Engineer: A tyrosine on one of the target's loops sits between two binder helices. The target is a DOMON domain-containing protein from Caenorhabditis angaria, possibly just one domain of it.

Target sequence: MLAKLFILLISINSAFSATCSFSRSNIVASWKYTNNAIQISFTNRNIQNNQWTAIAFGQSMQNLSVIIFQVMNNQVTVRTGVTTGYGPPTLDSSLKASPQYVNLSGTTLNAVVNVPMSFNGMQLSSCQTWNFVESGPIQNGAIGHHTSSPFSVNNVCPTQCR

Starting minibinder, 85 residues: SGYISITSALDQYRLQGGRPSPRAVRAKERLDRALDAAERALARFDASGGSSAADRRRLERRLYRRLNRLDRALLAEIARDRRRQ

Folding the sequences together gives this model.
């Protein structure tokens, strides 16, 4: 009987399970821990002019840290900020994340962003809920309510993604 | 007005092995109903041709106050459940 092997296989499998990518609908993302930061690769295959798409860290509107990609005049503006409740996010006056690459080709947005381990007070050095907003409108130069429910990925521990 | 709507705290609690109390479940249900109601209220306002941007912002502030109250209540119930676990 291979009972010892069975116990070992169970222990190995439970010790090494980590979530380091996400793909659903038009969103493809992956992330890894490198150079004491989180490098996020983000693709949205269907983002239109006068729309926004976003990555948000946290479990409730009372405390999210956000990276927002705004498409205006067929150009991408990257914003960062926080939420402290339902309502417009408070946008940072200067970026708190470091875009390494941002490209809009047709309706496909590709971005690579380096995010510090402490991002607007959100501790990404620990496990967090990551949320992906597929799209929302831009109305009078401001982001509007998203058109579909965000995709949430619970218990993302990015330091385990090497 | 723009916002991101995230209500994943209860799901995360379950994934961490927590068992939500009936109070936490009811708090989540109340928040979900309020979110649906807020979406419908804004859709009706916009479909009616909306009198002004100021009127829309006034409606939004009222809806956000209720959503925030319910969301904080949910978070409080989850915190109470964590202390009991």
């Amino acid at each position: 009987m291979l009972a010892k092997l069975f116990i070992l296989l169970i222990s190995i499998n439970s010790a090494f399970s980590a979530t380091c990518s996400f793909s659903r609908s038009n969103i493809v993302a992956s992330w890894k821990y490198t150079n004491n930061a989180i490098q996020i690769s983000f693709t949205n295959r269907n983002i239109q002019n006068n729309q926004w798409t976003a990555i948000a860290f946290g479990q409730s509107m009372q405390n999210l840290s956000v990276i927002i990609f705004q498409v205006m005049n067929n150009q991408v503006t990257v914003r960062t900020g926080v939420t402290t409740g339902y309502g417009p996010p408070t946008l940072d006056s200067s970026l708190k994340a470091s875009p390494q690459y941002v490209n809009l080709s047709g309706t496909t947005l590709n971005a690579v962003v380096n995010v510090p381990m402490s991002f607007n007070g959100m501790q990404l050095s620990s496990c967090q809920t990551w949320n992906f907003v597929e799209s929302g409108p831009i109305q009078n130069g401001a982001i509007g309510h998203h058109t579909s429910s965000p995709f949430s990925v619970n218990n993302v521990c990015p330091t385990q993604c090497r | 007005s723009g916002y991101i709507s995230i209500t994943s705290a209860l799901d995360q609690y379950r994934l961490q092995g927590g068992r939500p109390s009936p109070r936490a479940v009811r708090a989540k249900e109340r928040l979900d109903r309020a979110l649906d109601a807020a979406e419908r209220a804004l859709a009706r306002f916009d479909a009616s041709g909306g009198s002004s941007a100021a009127d829309r912002r006034r409606l939004e502030r009222r809806l956000y106050r209720r959503l925030n109250r319910l969301d904080r209540a949910l978070l409080a119930e989850i915190a109470r459940d964590r202390r009991r676990q």

How do they meet?

Analyst: That tyrosine is Y86, and the binder surrounds it with L35 from helix 2 and Y64, L67, N68 and D71 from helix 3. The binder's N-terminal loop crosses a hydrophobic patch of target W52, M61, L64, V66 and V133, while helix 1 begins against target Q59. All the structures and binding effects we discuss are computed, and none is measured.

Engineer: The starting design is the current lead. What do S8V, L31W and Y64F do, one in each helix?

Analyst: Predicted binding is greatly reduced. Binder S8 originally hydrogen-bonds to target Q59, L31 grazes Y86, and Y64 rests on Y86 and G87. The variant has no reliable pose, so contacts cannot identify the damaging swap.

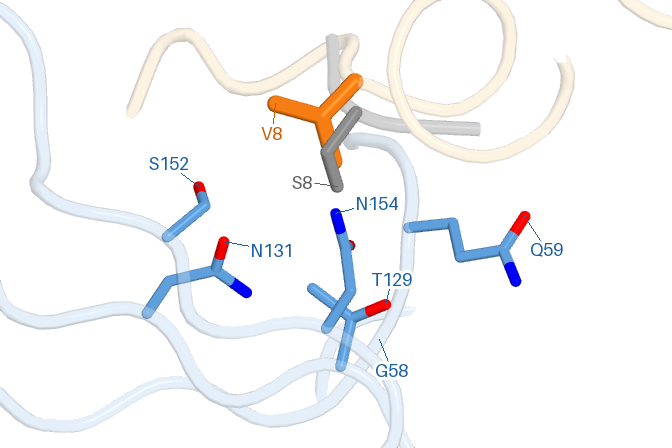
S8V near target G58, Q59 and T129, with the old side chain gray, the new one orange and target residues blue. These views use one predicted model apiece and draw its polar contacts as dashes; the text follows the consensus of the predictions, so the two can differ.

Engineer: What about S5T in the loop, A9E in helix 1 and N68G in helix 3?

Analyst: They are predicted to be very harmful, again leaving no trustworthy pose. Binder S5 and A9 bond through the backbone to target H146 and Q59. Glycine deletes the amide with which binder N68 bonds to target Q62 and Y86, a plausible but unisolated cause.

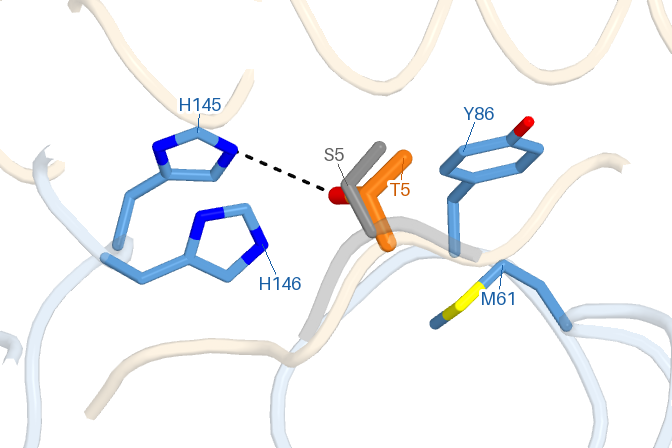
S5T beside target M61, Y86, H145 and H146.

Engineer: And Q12E in helix 1 with L75K in helix 3?

Analyst: Predicted binding is reduced. Binder Q12 touches target Q59 and bonds to T129, whereas glutamate finds no lasting partner. Lysine gains a hydrogen bond to target Q62 but gives up leucine's contact with S60. The pose shifts too, and binder I4 leaves target W52.

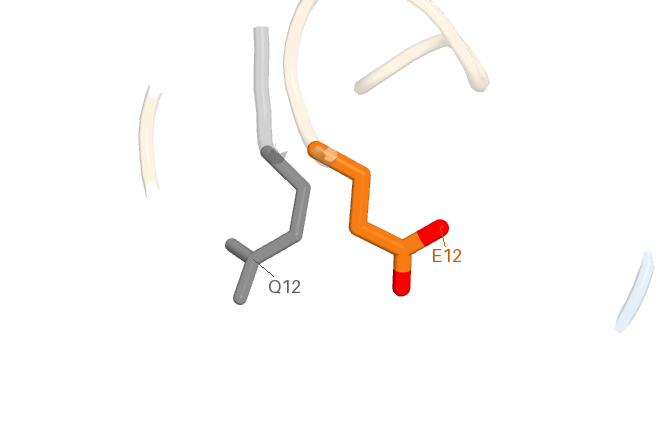
Q12E, with the old binder laid onto the new pose and no target residue close enough to draw.

Engineer: How do L31M in helix 2 and L67G in helix 3 fare?

Analyst: Predicted binding is essentially unchanged, and neither is kept. Methionine skims target Y86 as leucine does. Glycine loses its Y86 contact, while binder E60 reaches target P88. L67 appears dispensable in this setting.

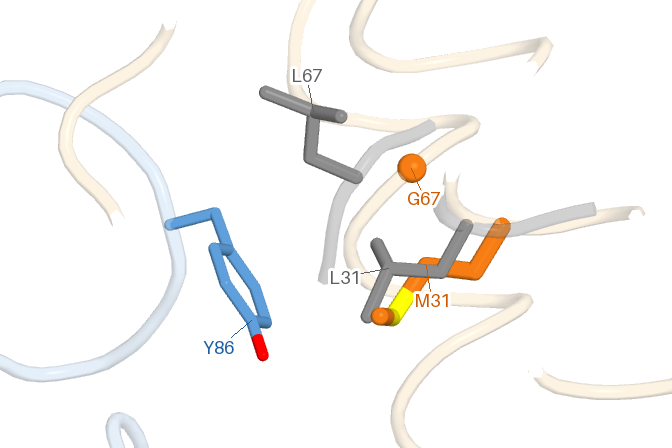
L31M and L67G around target Y86, with the old binder laid onto the new pose.

Engineer: What happens with G2I in the loop, S8R, and D71Y in helix 3?

Analyst: Predicted binding is sharply reduced. Isoleucine reaches target P89 but loses a backbone bond to I143. Arginine exchanges serine's bonds to target Q59 for one to S152, and tyrosine drops aspartate's bond to target Q62. Binder A9 also loses its Q59 bond, so the new packing may not repay the lost hydrogen bonds.

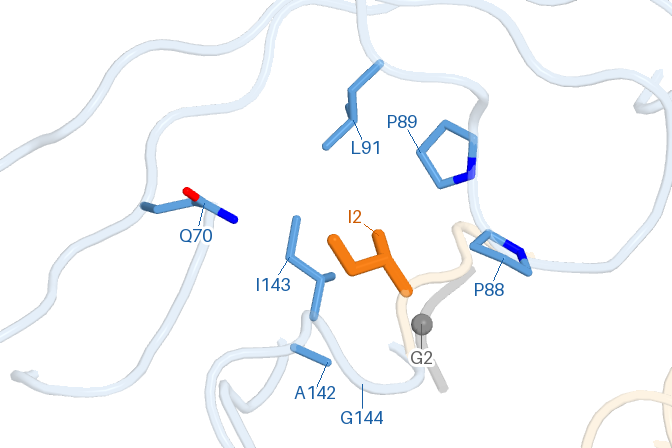
G2I among target P88, P89, I143 and G144.

Engineer: What about T7N, S8T and Q12D, around the start of helix 1?

Analyst: Predicted binding is improved, and this variant becomes the current lead. Aspartate keeps glutamine's bond to target T129, adds one to Q59 and touches N154. Binder T8 preserves serine's bonds to the target Q59 backbone, while N7 stays peripheral. The richer polar network may explain the gain, though no swap is isolated.

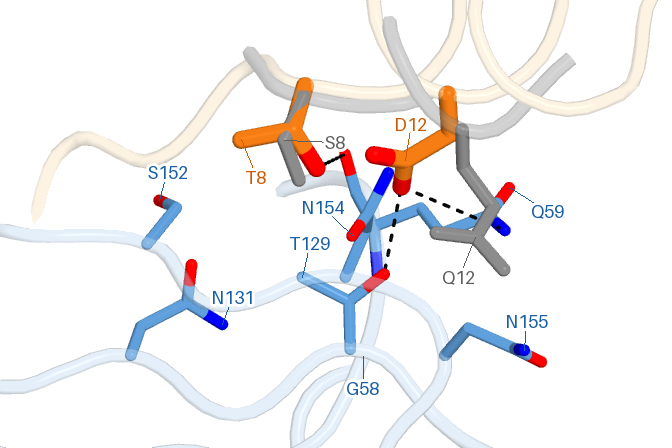
S8T and Q12D near target Q59, T129 and N154.

Engineer: And I6P in the loop with L42M in helix 2?

Analyst: The pair is predicted to be helpful, and both carry forward. Proline retains target P150 but gives up isoleucine's contacts with M61, L64 and N131. Methionine reaches target H145, where leucine has no stable partner. Binder Y3 also moves onto target W52, A56 and L64. Proline restricts the backbone, which may favor this new loop arrangement.

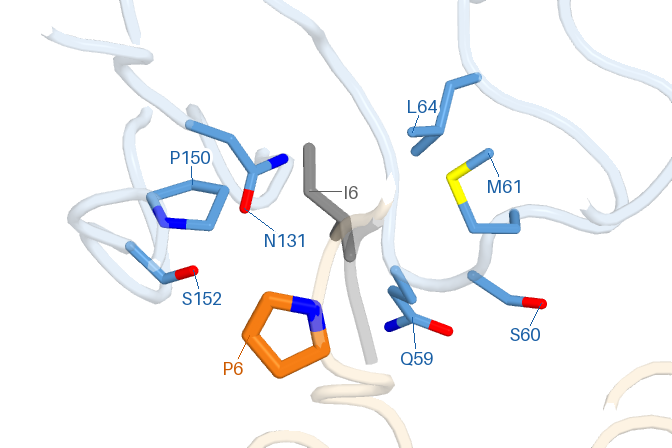
I6P near target M61, L64, N131 and P150.

Engineer: What do L15M, L31F, E39M and L67D do, across the three helices?

Analyst: They are predicted to be harmful. Binder M15 keeps target N154, while F31 and M39 turn glancing contacts into packing against target Y86 and H145. However, binder Y3 leaves target W52, A56 and L64, and D67 puts a charge against the Y86 ring. Either could outweigh the added packing.

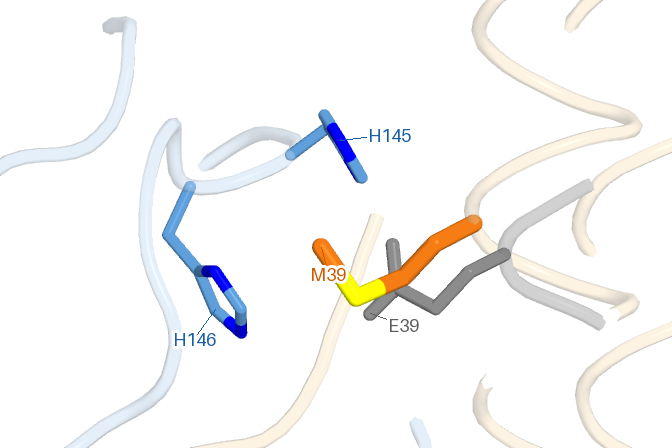
E39M beside target H145 and H146.

Engineer: How about D12N, Y64F and L75Y?

Analyst: Predicted binding is greatly reduced. Asparagine keeps the bonds to target T129 and N154 but loses the one to Q59. Phenylalanine still meets target Y86 and G87, while binder Y75 holds target S60 without Q62. Binder D71 also loses a bond to target Y86, so several causes are possible.

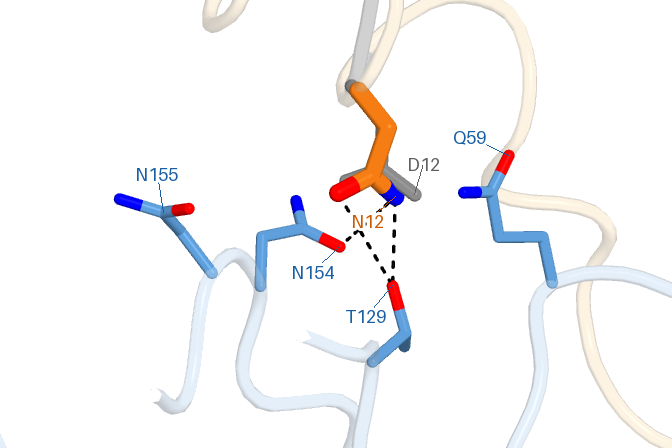
D12N near target Q59, T129 and N154.

Engineer: And P6A, with L35M and E39R in helix 2?

Analyst: This set is predicted to be very harmful. Alanine trades target P150 for a backbone bond to M61, methionine stays on target Y86, and arginine bonds to target S149. Binder Y3 withdraws from target W52, A56 and L64, which fits the idea that proline organizes the loop.

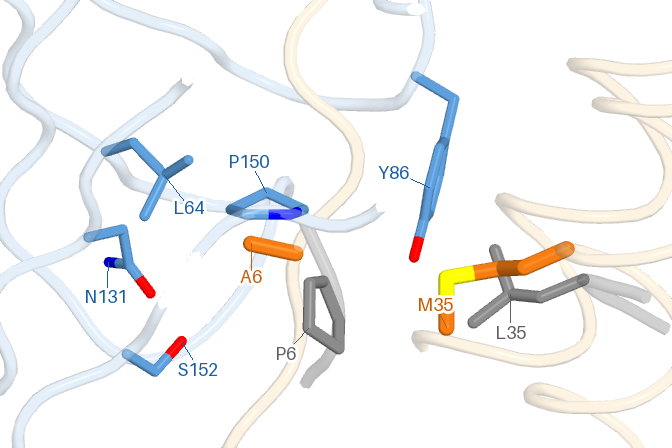
P6A and L35M with target L64, Y86 and P150.

Engineer: What comes of Y3H and S5T, both in the loop?

Analyst: They are predicted to be harmless, and the current lead stays. Histidine covers less of the patch than tyrosine but keeps target W52 and V133. Binder position 5 moves from target M61 to L64 and N131, perhaps compensating.

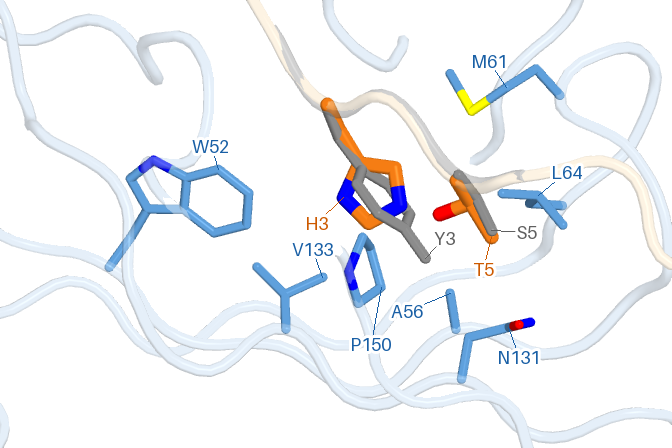
Y3H and S5T among target W52, M61, L64 and N131.

Engineer: What about Y3F, P6L and N7D in the same loop?

Analyst: Predicted binding is reduced. Phenylalanine keeps target W52 but shifts toward I68, P89 and I143. Leucine adds target L64 and N131, and aspartate remains marginal. Binder I4 leaves target Y86 and H145 for the hydrophobic patch, again suggesting that the loop settles differently without proline.

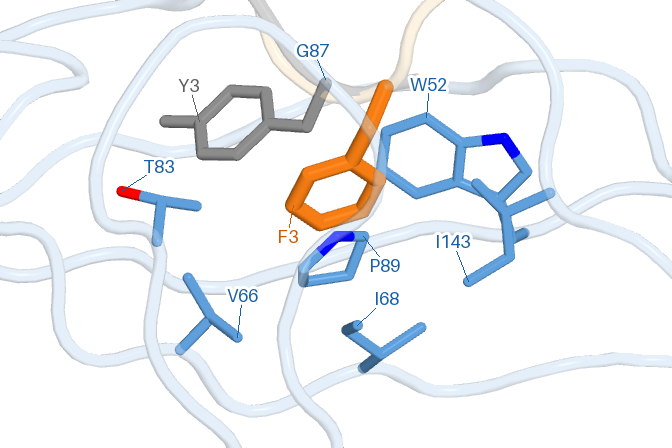
Y3F among target W52, I68, P89 and I143.

Engineer: And Y3M, I4M and S5L, with Q16E in helix 1?

Analyst: Predicted binding is improved, and all four enter the current lead. Binder M3 keeps target W52 and V66, adds M61 and P89, and makes a backbone bond to G87. Binder L5 extends beyond serine's contact with target M61 to L64, N131 and P150, with a backbone bond to Y86. Binder M4 retains isoleucine's partners, and position 16 still has no steady one. Two nonaromatic hydrophobic side chains may cover this patch better than one ring.

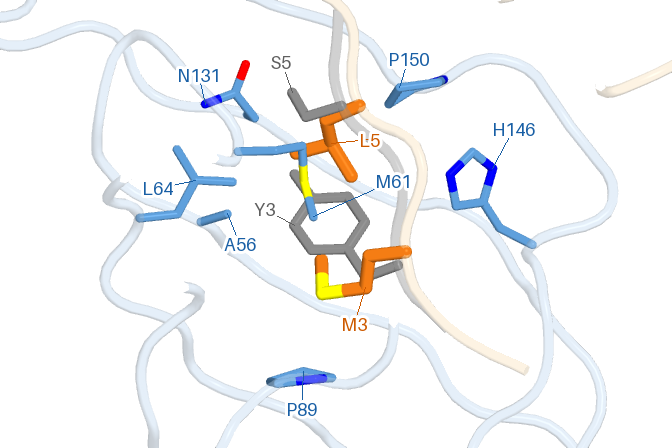
Y3M and S5L near target M61, L64, P89 and P150.

Engineer: How do L67V and L75Q fare in helix 3?

Analyst: Predicted binding is strongly reduced. Valine still meets target Y86, but glutamine only brushes target S60, where leucine rests against both S60 and Q62. That loss may matter, as may valine's poor fit to helices, though the contacts hardly explain so large a drop.

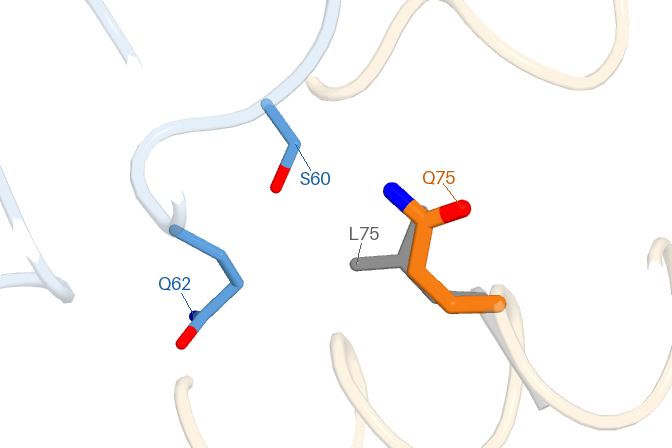
L75Q beside target S60 and Q62.

Engineer: What about D11E and D12H in helix 1, plus L31S?

Analyst: Predicted binding is about unchanged, and none is adopted. Binder position 11 stays at the fringe of target N154, and serine loses a faint contact with target Y86. Histidine touches target Q59 without aspartate's hydrogen bonds, so that network appears not to be essential.

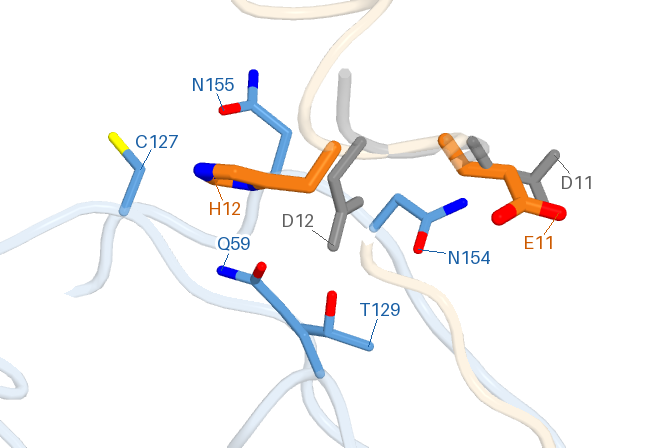
D12H and D11E near target Q59, T129 and N154.

Engineer: And L31M with L67M?

Analyst: Together they are predicted to be harmless, leaving the current lead in place. Binder M31 sits more fully against target Y86 than leucine does, and M67 preserves its contact there. Extra packing around this ring seems to bring little.

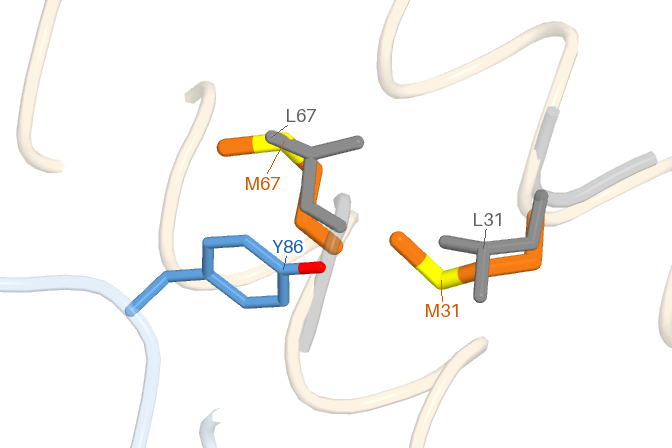
L67M and L31M around target Y86.

Engineer: What do M3F, T8D and M42L do?

Analyst: They are predicted to be harmful. Phenylalanine touches more of the patch but loses the backbone bond to target G87. Aspartate replaces threonine's bond to target T129 with one to S152, and leucine lets go of target H145. Broader coverage at binder position 3 evidently does not ensure a better prediction.

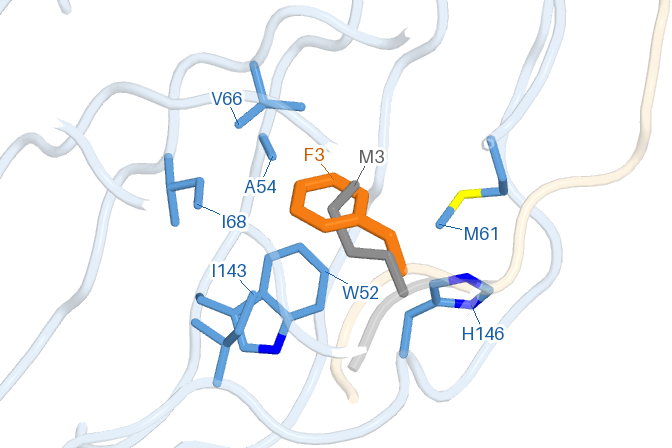
M3F among target W52, M61, V66 and I68.

Engineer: How about M3D, T8I and L35M?

Analyst: Predicted binding is greatly reduced. Aspartate abandons the hydrophobic patch for backbone bonds with target H145 and H146, probably because burying a charge is costly. Isoleucine lacks the hydroxyl that bonds to target T129, and binder M35 only grazes target Y86.

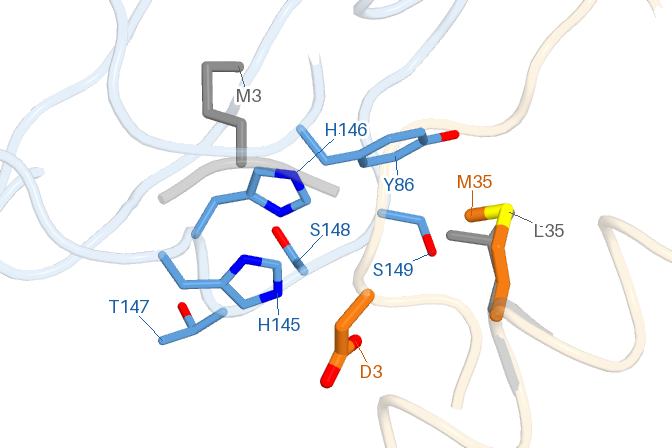
M3D and L35M near target Y86, H145 and H146, with the old binder laid onto the new pose.

Engineer: Which design is best overall?

Analyst: The current lead, carrying Y3M, I4M, S5L, I6P, T7N, S8T, Q12D, Q16E and L42M. Its predicted binding is greatly improved over the start, and its interface is modelled with confidence.

Final sequence: SGMMLPNTALDDYRLEGGRPSPRAVRAKERLDRALDAAERAMARFDASGGSSAADRRRLERRLYRRLNRLDRALLAEIARDRRRQ

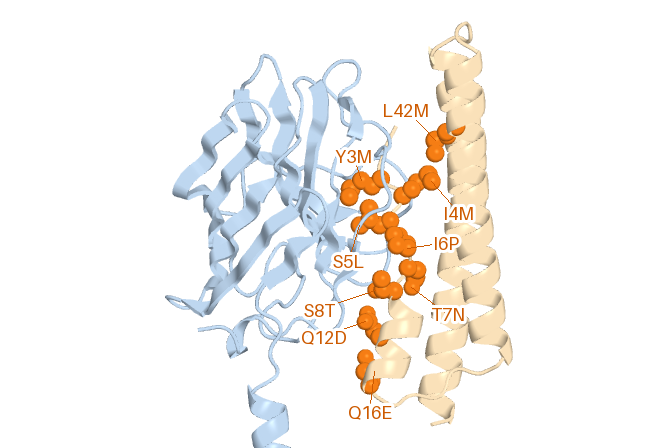
The whole final complex, with the target pale blue, the binder pale orange and side chains that differ from the start as orange spheres.

Engineer: So what does this target want from a binder?

Analyst: Every variant combines swaps, so each preference is an inference. In the binder's loop, the predictions favor flexible hydrophobic side chains followed by a rigid P6: M3 on target W52 and V66, M4 on target Y86 and H145, and L5 on target M61 and L64. In helix 1 they favor a small hydroxyl side chain at position 8 beside target Q59, with aspartate at 12, although histidine is tolerated.

Around target Y86 and Q62, they favor keeping the binder's nonpolar L35 and L75, aromatic Y64, and hydrogen-bonding N68 and D71, with M42 reaching target H145. Binder positions 31 and 67 accept several substitutes.

The predictions argue against aspartate or phenylalanine at binder position 3, losing P6 or the hydroxyl at 8, and replacing L75. Y64F and L35M also deserve caution, since they appear only in variants with much weaker predicted binding.